Fitting a nanobody to a charged patch of loops

A protein surface rich in charged side chains and exposed backbone is already well served by water. A binder has to replace that water with well-placed hydrogen bonds and opposite charges. This is the problem on our target, a DUF3088 domain-containing protein, where the site is mostly loops and mixes glutamates with arginines. All structures here are computed, so every effect on binding is a prediction rather than a measurement.

The target: MSRDILYLLKHDFREGPGAAFYCPECTQITGVLALYPQLRHALDVRYVDFPRPRAEIIALIGEANQSCPVLILGDAKRGRVKGVKVETFGDRRFVAGAEEIGKCFSQVHGVGRPH

The starting nanobody: QVQLQESGGGLVQAGGSLRLSCAASGSIISRYARGWYRQAPGKEREFVAGISRGGGPEYADSVKGRFTISRDNAKNTVYLQMNSLKPEDTAVYYCAVSRHSEPYFGYDGGKRLDYWGQGTQVTVSS

The predicted pose of the binder on its target:
């Protein structure tokens, strides 16, 4: 059984002149992982560089879905995730964006619910 | 409620220029990522140009070198400067905005674009 894969952007990425950036939505999810270490150990957490194309993500869920954060659901026998927008690409299911991922974490791993 | 207002469309001869504006108000803050899409009669809506939260521009191949996207945070407005216009640029041009950190601007109307304008007509005569 494969674990769910969580893709996050590496922090301190460059875009134009000035100071480095971090992805606010990825940071929101990183915060949840820090609060619930058991959740982090249950996931395959991967980091990608900011520039597109993001080949790893594209290979799994297509070019349109390479924005981070994104959670790619592993086991196809996993039940429905109630109240969470689950998207599909081929036979793969995924959850995009910090809000929906946070809801998914609460339901699947029993961590706190996003307020 | 209308939170995005496109303007600057019109009729222009091939080789000419137009500047489109996308003014935002309400809950749409100036540095949210914005994109321009267009739809010609009988065709699917397609990506034209986008500007990320960090100010990085992105362009469809068909407009690279001719169109320039820019942002004026003080006016909460994004511009599309369209030069060297061709008849195939004729379309209704739509502004779209995302609240998300890094939306996908893409072929089938993009992903995670939360707000769309009403559109402005651009017609390029031969």
């Amino acid at each position: 059984m494969s674990r769910d894969i969580l893709y996050l952007l590496k922090h301190d990425f460059r875009e134009g002149p000035g100071a480095a950036f971090y992805c606010p939505e990825c940071t929101q999810i990183t915060g949840v992982l820090a609060l619930y270490p058991q959740l982090r150990h249950a996931l395959d957490v991967r980091y990608v560089d900011f520039p597109r194309p993001r080949a790893e993500i594209i290979a799994l869920i297509g070019e349109a879905n390479q924005s981070c954060p994104v959670l790619i659901l592993g086991d196809a026998k996993r039940g429905r995730v109630k109240g969470v927008k689950v998207e599909t690409f081929g036979d793969r299911r995924f959850v995009a964006g910090a809000e929906e991922i946070g809801k998914c974490f609460s339901q699947v791993h029993g961590v706190g619910r996003p307020h | 409620q209308v939170q995005l207002q496109e303007s600057g469309g019109g009729l222009v001869q091939a080789g000419g220029s137009l500047r489109l504006s996308c003014a935002a108000s309400g809950s749409i803050i100036s540095r949210y990522a914005r994109g321009w899409y267009r739809q010609a009669p009988g065709k699917e809506r397609e990506f034209v140009a986008g500007i990320s939260r960090g100010g990085g521009p992105e362009y469809a191949d068909s407009v690279k070198g001719r169109f320039t996207i820019s942002r004026d945070n003080a006016k909460n407005t994004v511009y599309l400067q369209m030069n060297s216009l061709k008849p195939e640029d004729t379309a209704v041009y739509y502004c779209a905005v995302s609240r998300h950190s890094e939306p996908y601007f893409g072929y089938d109307g993009g992903k995670r674009l939360d707000y769309w304008g009403q559109g402005t007509q651009v017609t390029v005569s031969s």

Numbering runs sequentially along each chain, without an antibody scheme. The nanobody's third binding loop, CDR3, makes most of the starting contacts. Its His100 and Ser101 hydrogen-bond to target Glu25, its Glu102 forms salt bridges with target Arg52 and Arg54, and its Tyr104 lies against target Glu63 and Ala64. Each mutant is built from, and compared with, the best design so far: the template.

The first mutant has alanine in place of Ser52 in CDR2, glycine in place of Ser101 and isoleucine in place of Glu102. Predicted binding is much weaker, and no reliable bound structure emerges. Plausibly, isoleucine cannot satisfy the target's arginines, glycine loosens the loop, and alanine misses serine's hydrogen bond to target Glu15.

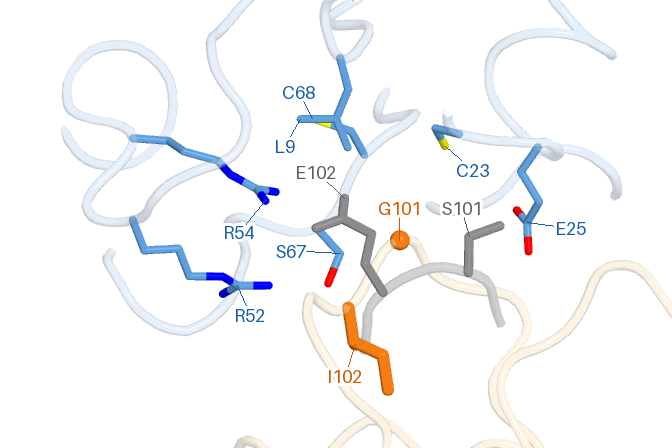
Isoleucine in place of Glu102 and glycine in place of Ser101, with old side chains gray, new ones orange, and target residues, including Glu25, Arg52 and Arg54, blue. In every panel, a dashed line is a polar contact in that particular model; a bond that most other predictions lack is treated as absent in the text.

With lysine in place of Arg99 in CDR3, the predicted effect is positive. The arginine has no consistent partner, whereas lysine grazes the oppositely charged target Glu99. Binder Arg112 also gains a salt bridge to target Glu87, so the benefit may be partly indirect. This mutant becomes the template.

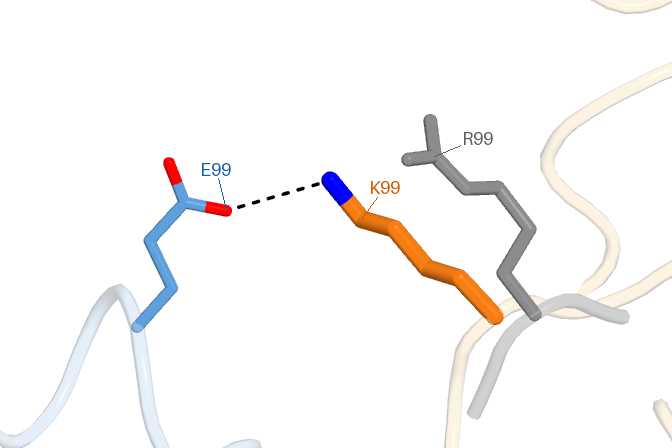
Lysine in place of Arg99, beside target Glu99.

Tyrosine in place of Ser101, threonine in place of Tyr104 and tyrosine in place of Arg112, all in CDR3, are together computed to be highly unfavorable. Tyr101 leans on target Cys23 and Pro24 but loses serine's bond to the Glu25 backbone. Thr104 finds hydrogen bonds to target Arg52 and Ser67 while letting go of Glu63, and Tyr112 reduces the salt bridge with target Glu87 to a neutral contact. The new interactions apparently fail to repay the old.

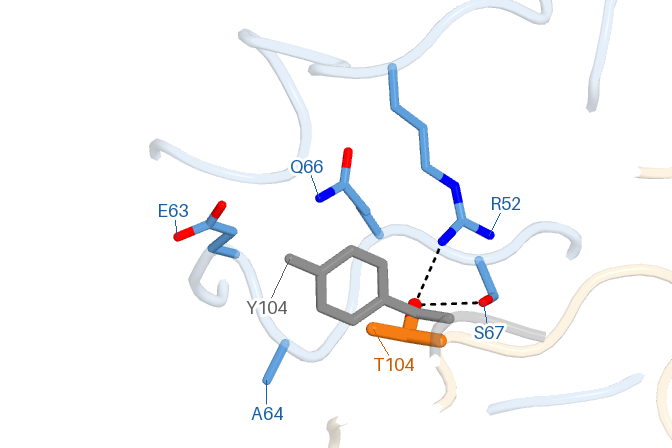
Threonine in place of Tyr104, near target Arg52, Glu63 and Ser67.

Threonine in place of Pro57 in CDR2, with aspartate in place of Glu102, is predicted to boost binding. Aspartate keeps the salt bridges to target Arg52 and Arg54 and the hydrogen bond to the Cys68 backbone, perhaps with less flexibility to surrender. Binder Ser101 now touches target Pro24, though Tyr104 loses its bond to target Glu63. Position 57 makes no lasting contact either way, but may still contribute. Both mutations are kept.

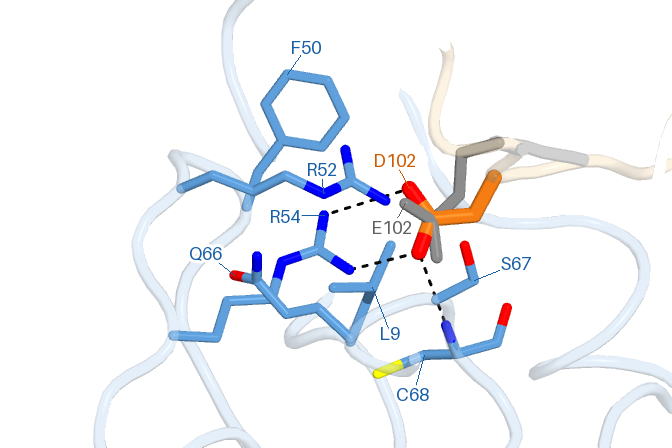
Aspartate in place of Glu102, near target Arg52, Arg54 and Cys68.

Glutamate in place of Asp102, with tryptophan in place of Tyr104, is expected to hurt badly. Glutamate makes the same contacts as aspartate. Tryptophan trades target Ala64 for Gln66 and loses the backbone hydrogen bond to target Ser67, suggesting that its larger ring displaces the loop.

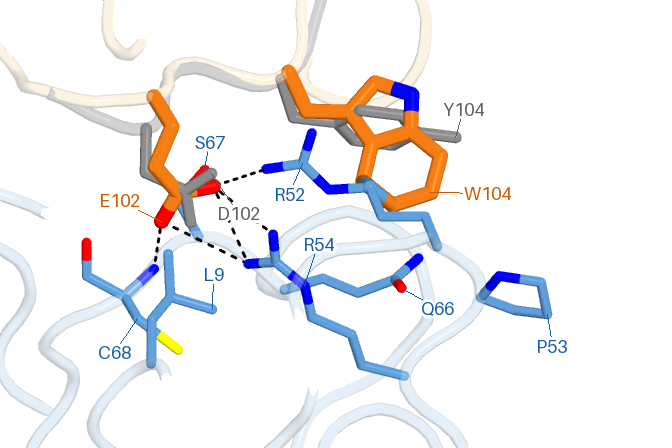
Glutamate in place of Asp102 and tryptophan in place of Tyr104, near target Arg52, Arg54 and Gln66.

The next mutant has serine in place of Gly55 in CDR2, glycine in place of Lys99 and threonine in place of Ser101. Its predicted effect is strongly negative. Threonine preserves serine's contacts, and positions 55 and 99 give up only glancing touches with target Glu15 and Glu99. Binder Tyr107 also leaves target Ala64, but these changes hardly explain so large a drop.

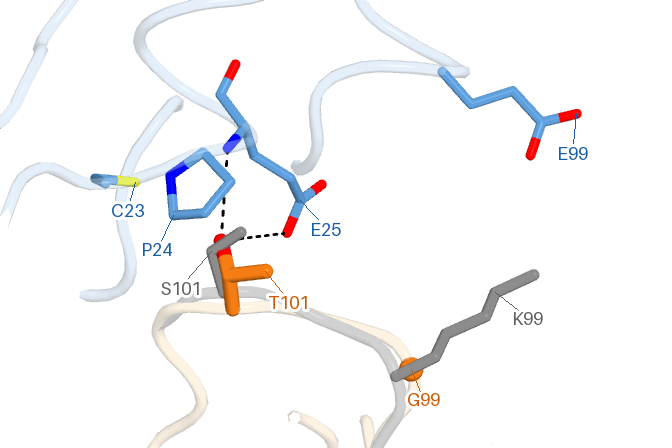
Threonine in place of Ser101 and glycine in place of Lys99, near target Pro24, Glu25 and Glu99.

Glycine in place of Asp102, on its own, is predicted to diminish binding sharply. The nanobody can no longer be placed with confidence. Glycine removes both the carboxylate that pairs with target Arg52 and Arg54 and the packing against target Leu9, which suggests that this side chain is an anchor.

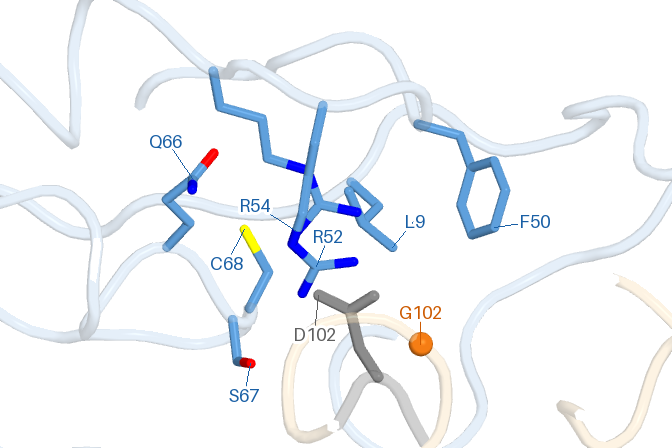
Glycine in place of Asp102, overlaid on the template's pose near target Leu9, Arg52 and Arg54.

With asparagine in place of His100, tryptophan in place of Ser101 and asparagine in place of Arg112, predicted binding is far weaker. The bound arrangement is uncertain, so the new contacts are unknown. The old residues hold target Pro24, Glu25, Asn65 and Glu87, and a bulky indole may not fit where serine sits.

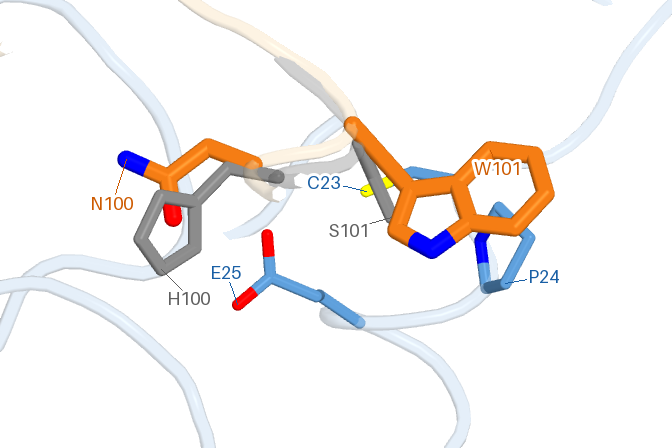
Tryptophan in place of Ser101 and asparagine in place of His100, near target Cys23, Pro24 and Glu25.

Asparagine in place of Asp102, with arginine in place of Tyr107 in CDR3, is computed to be very unfavorable. Asparagine has nearly aspartate's shape and still hydrogen-bonds to target Arg54, but being neutral it forms no salt bridges. Lost charge is a likely cause, although Arg107 also gives up tyrosine's contact with target Ala64.

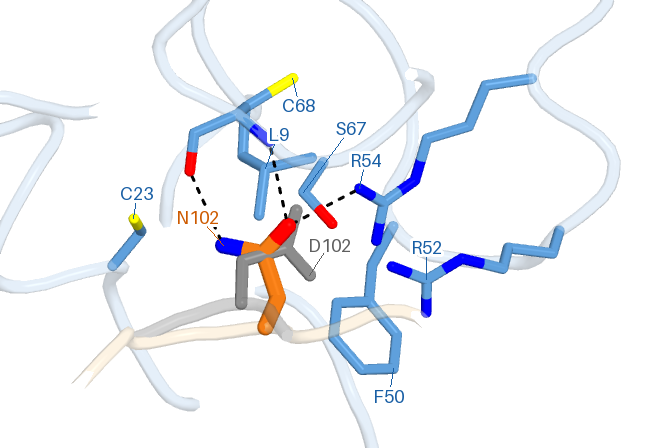
Asparagine in place of Asp102, near target Arg52, Arg54 and Ser67.

For asparagine in place of Arg31 and proline in place of Ala33, both in CDR1, plus asparagine in place of Tyr104, the predicted effect is negative. Neither CDR1 position steadily touches the target. Asn104 replaces ring packing with hydrogen bonds to target Arg52 and Ala64 but loses the backbone bond to Ser67, while binder Ser101 loosens its hold on target Glu25.

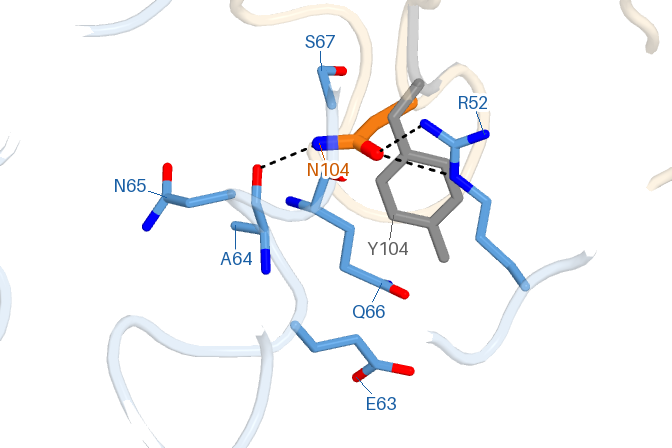
Asparagine in place of Tyr104, near target Arg52, Ala64 and Ser67.

Tyrosine in place of Gly54 in CDR2, leucine in place of Ser101 and arginine in place of Tyr107 are expected to hurt greatly. No dependable complex results. In the template, the Gly54 backbone bonds to target Glu15, Ser101 nestles against target Pro24 and Glu25, and Tyr107 rests on target Ala64. Enlarging the two small residues may prevent such close approaches.

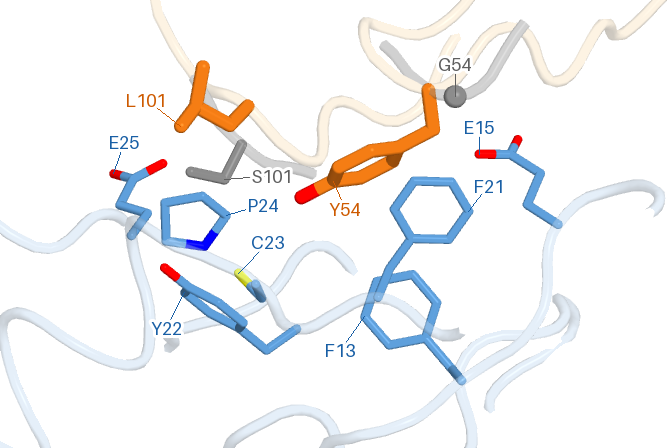
Tyrosine in place of Gly54 and leucine in place of Ser101, near target Glu15, Phe21 and Glu25.

Leucine in place of Arg31 alone makes predicted binding weaker. Neither side chain has a regular target partner, although binder Ser101 stops packing against target Glu25. Direct contacts do not explain this, and an effect on loop shape or overall charge is only a possibility.

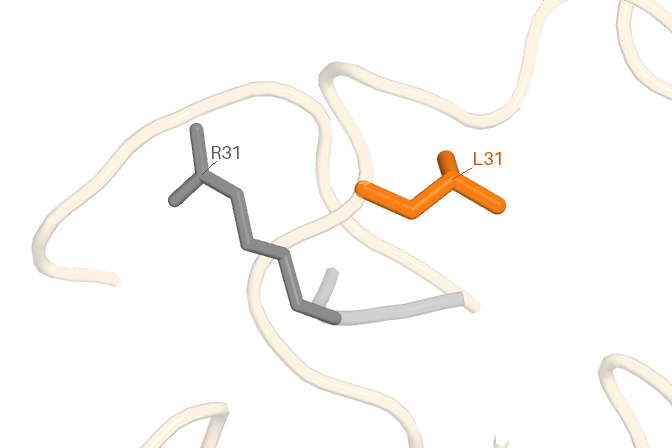
Leucine in place of Arg31, with the old binder overlaid on the new pose and no target residue near enough to draw.

Asparagine in place of Tyr104, now by itself, leaves predicted binding essentially unchanged. It hydrogen-bonds to target Arg52 and Ala64, touches Gln66 and keeps the backbone bond to Ser67, apparently compensating for the ring. The earlier loss with this mutation therefore seems to involve its CDR1 companions. The template keeps tyrosine.

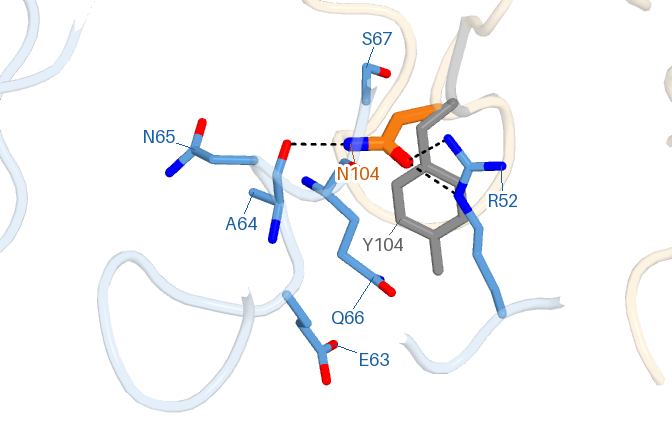
Asparagine in place of Tyr104, near target Arg52, Ala64 and Gln66.

Lysine in place of Tyr107, methionine in place of Arg112 and valine in place of Leu113, all in CDR3, are computed to be favorable. Lys107 exchanges packing against target Ala64 for a salt bridge with Glu63. Met112 leaves target Asn65 and Glu87 to rest against Ser67, and position 113 stays out of steady contact. Elsewhere, binder Gly56, Pro103 and Tyr104 gain hydrogen bonds to target Glu15, Arg52 and Glu63, respectively. No single mutation can take the credit, and all three enter the template.

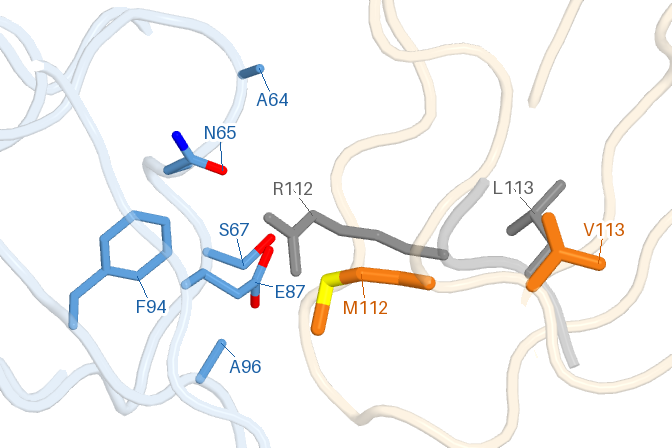
Methionine in place of Arg112 and valine in place of Leu113, near target Asn65, Ser67 and Glu87.

Serine in place of Asp102 is predicted to diminish binding greatly. Its backbone still bonds to target Arg52 and Ser67, and its hydroxyl reaches Arg54, but the salt bridges disappear, along with contacts to target Leu9 and Cys68. A small polar group seems no substitute for the carboxylate.

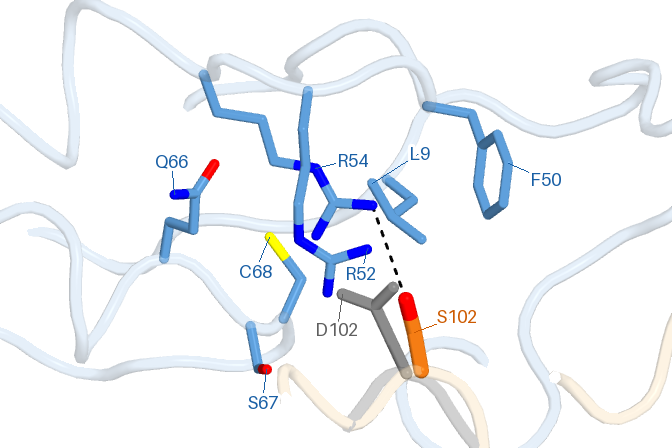
Serine in place of Asp102, near target Leu9, Arg52 and Arg54.

With serine in place of Ile28 in CDR1, asparagine in place of Tyr104 and tyrosine in place of Lys107, predicted binding is weaker. Position 28 remains without a steady partner, and Asn104 swaps broad ring packing for hydrogen bonds to target Arg52 and the backbone of Glu63 and Ala64. Tyr107 lies against target Arg52 and Glu63 but cannot keep lysine's salt bridge, which may be part of the cost.

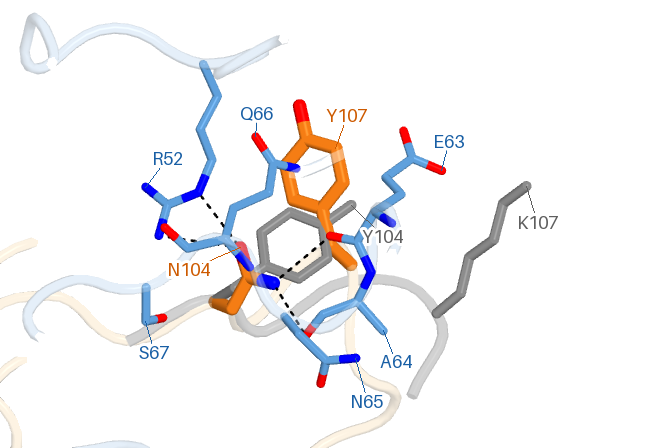
Asparagine in place of Tyr104 and tyrosine in place of Lys107, near target Arg52, Glu63 and Ala64.

Alanine in place of Gly54, asparagine in place of Tyr104 and valine in place of Lys111 in CDR3 have a strongly negative predicted effect. Ala54 touches target Glu15 and Phe21, but the backbone bonds from binder positions 54 and 56 to Glu15 vanish. Asn104 retains only packing against target Arg52, and Val111 cannot make lysine's bonds to target Asn65 and Glu87. These scattered polar losses probably add up.

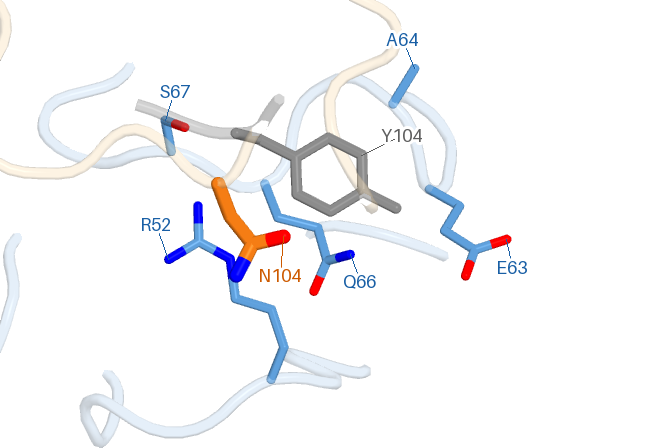
Asparagine in place of Tyr104, near target Arg52, Glu63 and Ser67.

The best design carries Thr57, Lys99, Asp102, Lys107, Met112 and Val113. Its predicted binding is much stronger than the starting nanobody's, and its interface is modeled with confidence.

Its sequence: QVQLQESGGGLVQAGGSLRLSCAASGSIISRYARGWYRQAPGKEREFVAGISRGGGTEYADSVKGRFTISRDNAKNTVYLQMNSLKPEDTAVYYCAVSKHSDPYFGKDGGKMVDYWGQGTQVTVSS

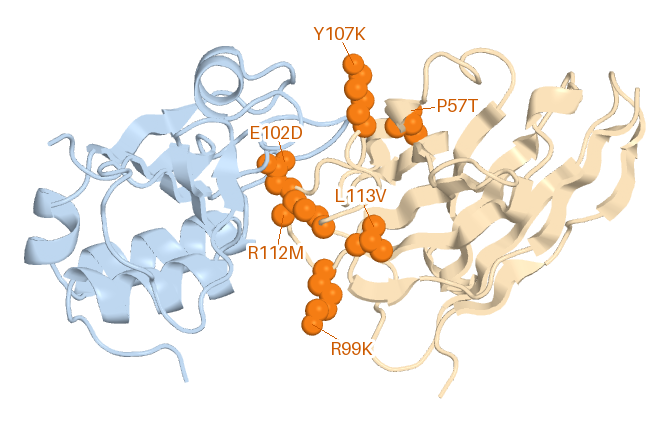
The final complex, with the target pale blue, the binder pale orange and side chains that differ from the start as orange spheres.

Above all, the predictions favor a carboxylate at binder position 102, facing target Arg52 and Arg54. Aspartate appears preferable to glutamate, though the two are never compared alone, and every mutant with a neutral residue there fares far worse. The favored design also answers target Glu63 and Glu87 with lysines at 107 and 111, and target Glu25 with His100 and a small Ser101. Its CDR2 meets target Glu15 through Ser52 and the backbones of Gly54 and Gly56. These supporting roles rest on contacts and combined mutations, so they are less certain.

Single mutations favor lysine over arginine at binder position 99 and arginine over leucine at 31, despite little or no direct contact. Position 104 accepts a packing tyrosine or, in at least one setting, a hydrogen-bonding asparagine. The predictions argue against neutralizing 102 and, more tentatively, against adding bulk at 54 or 101, putting tryptophan at 104, or removing the lysines that meet the target's glutamates.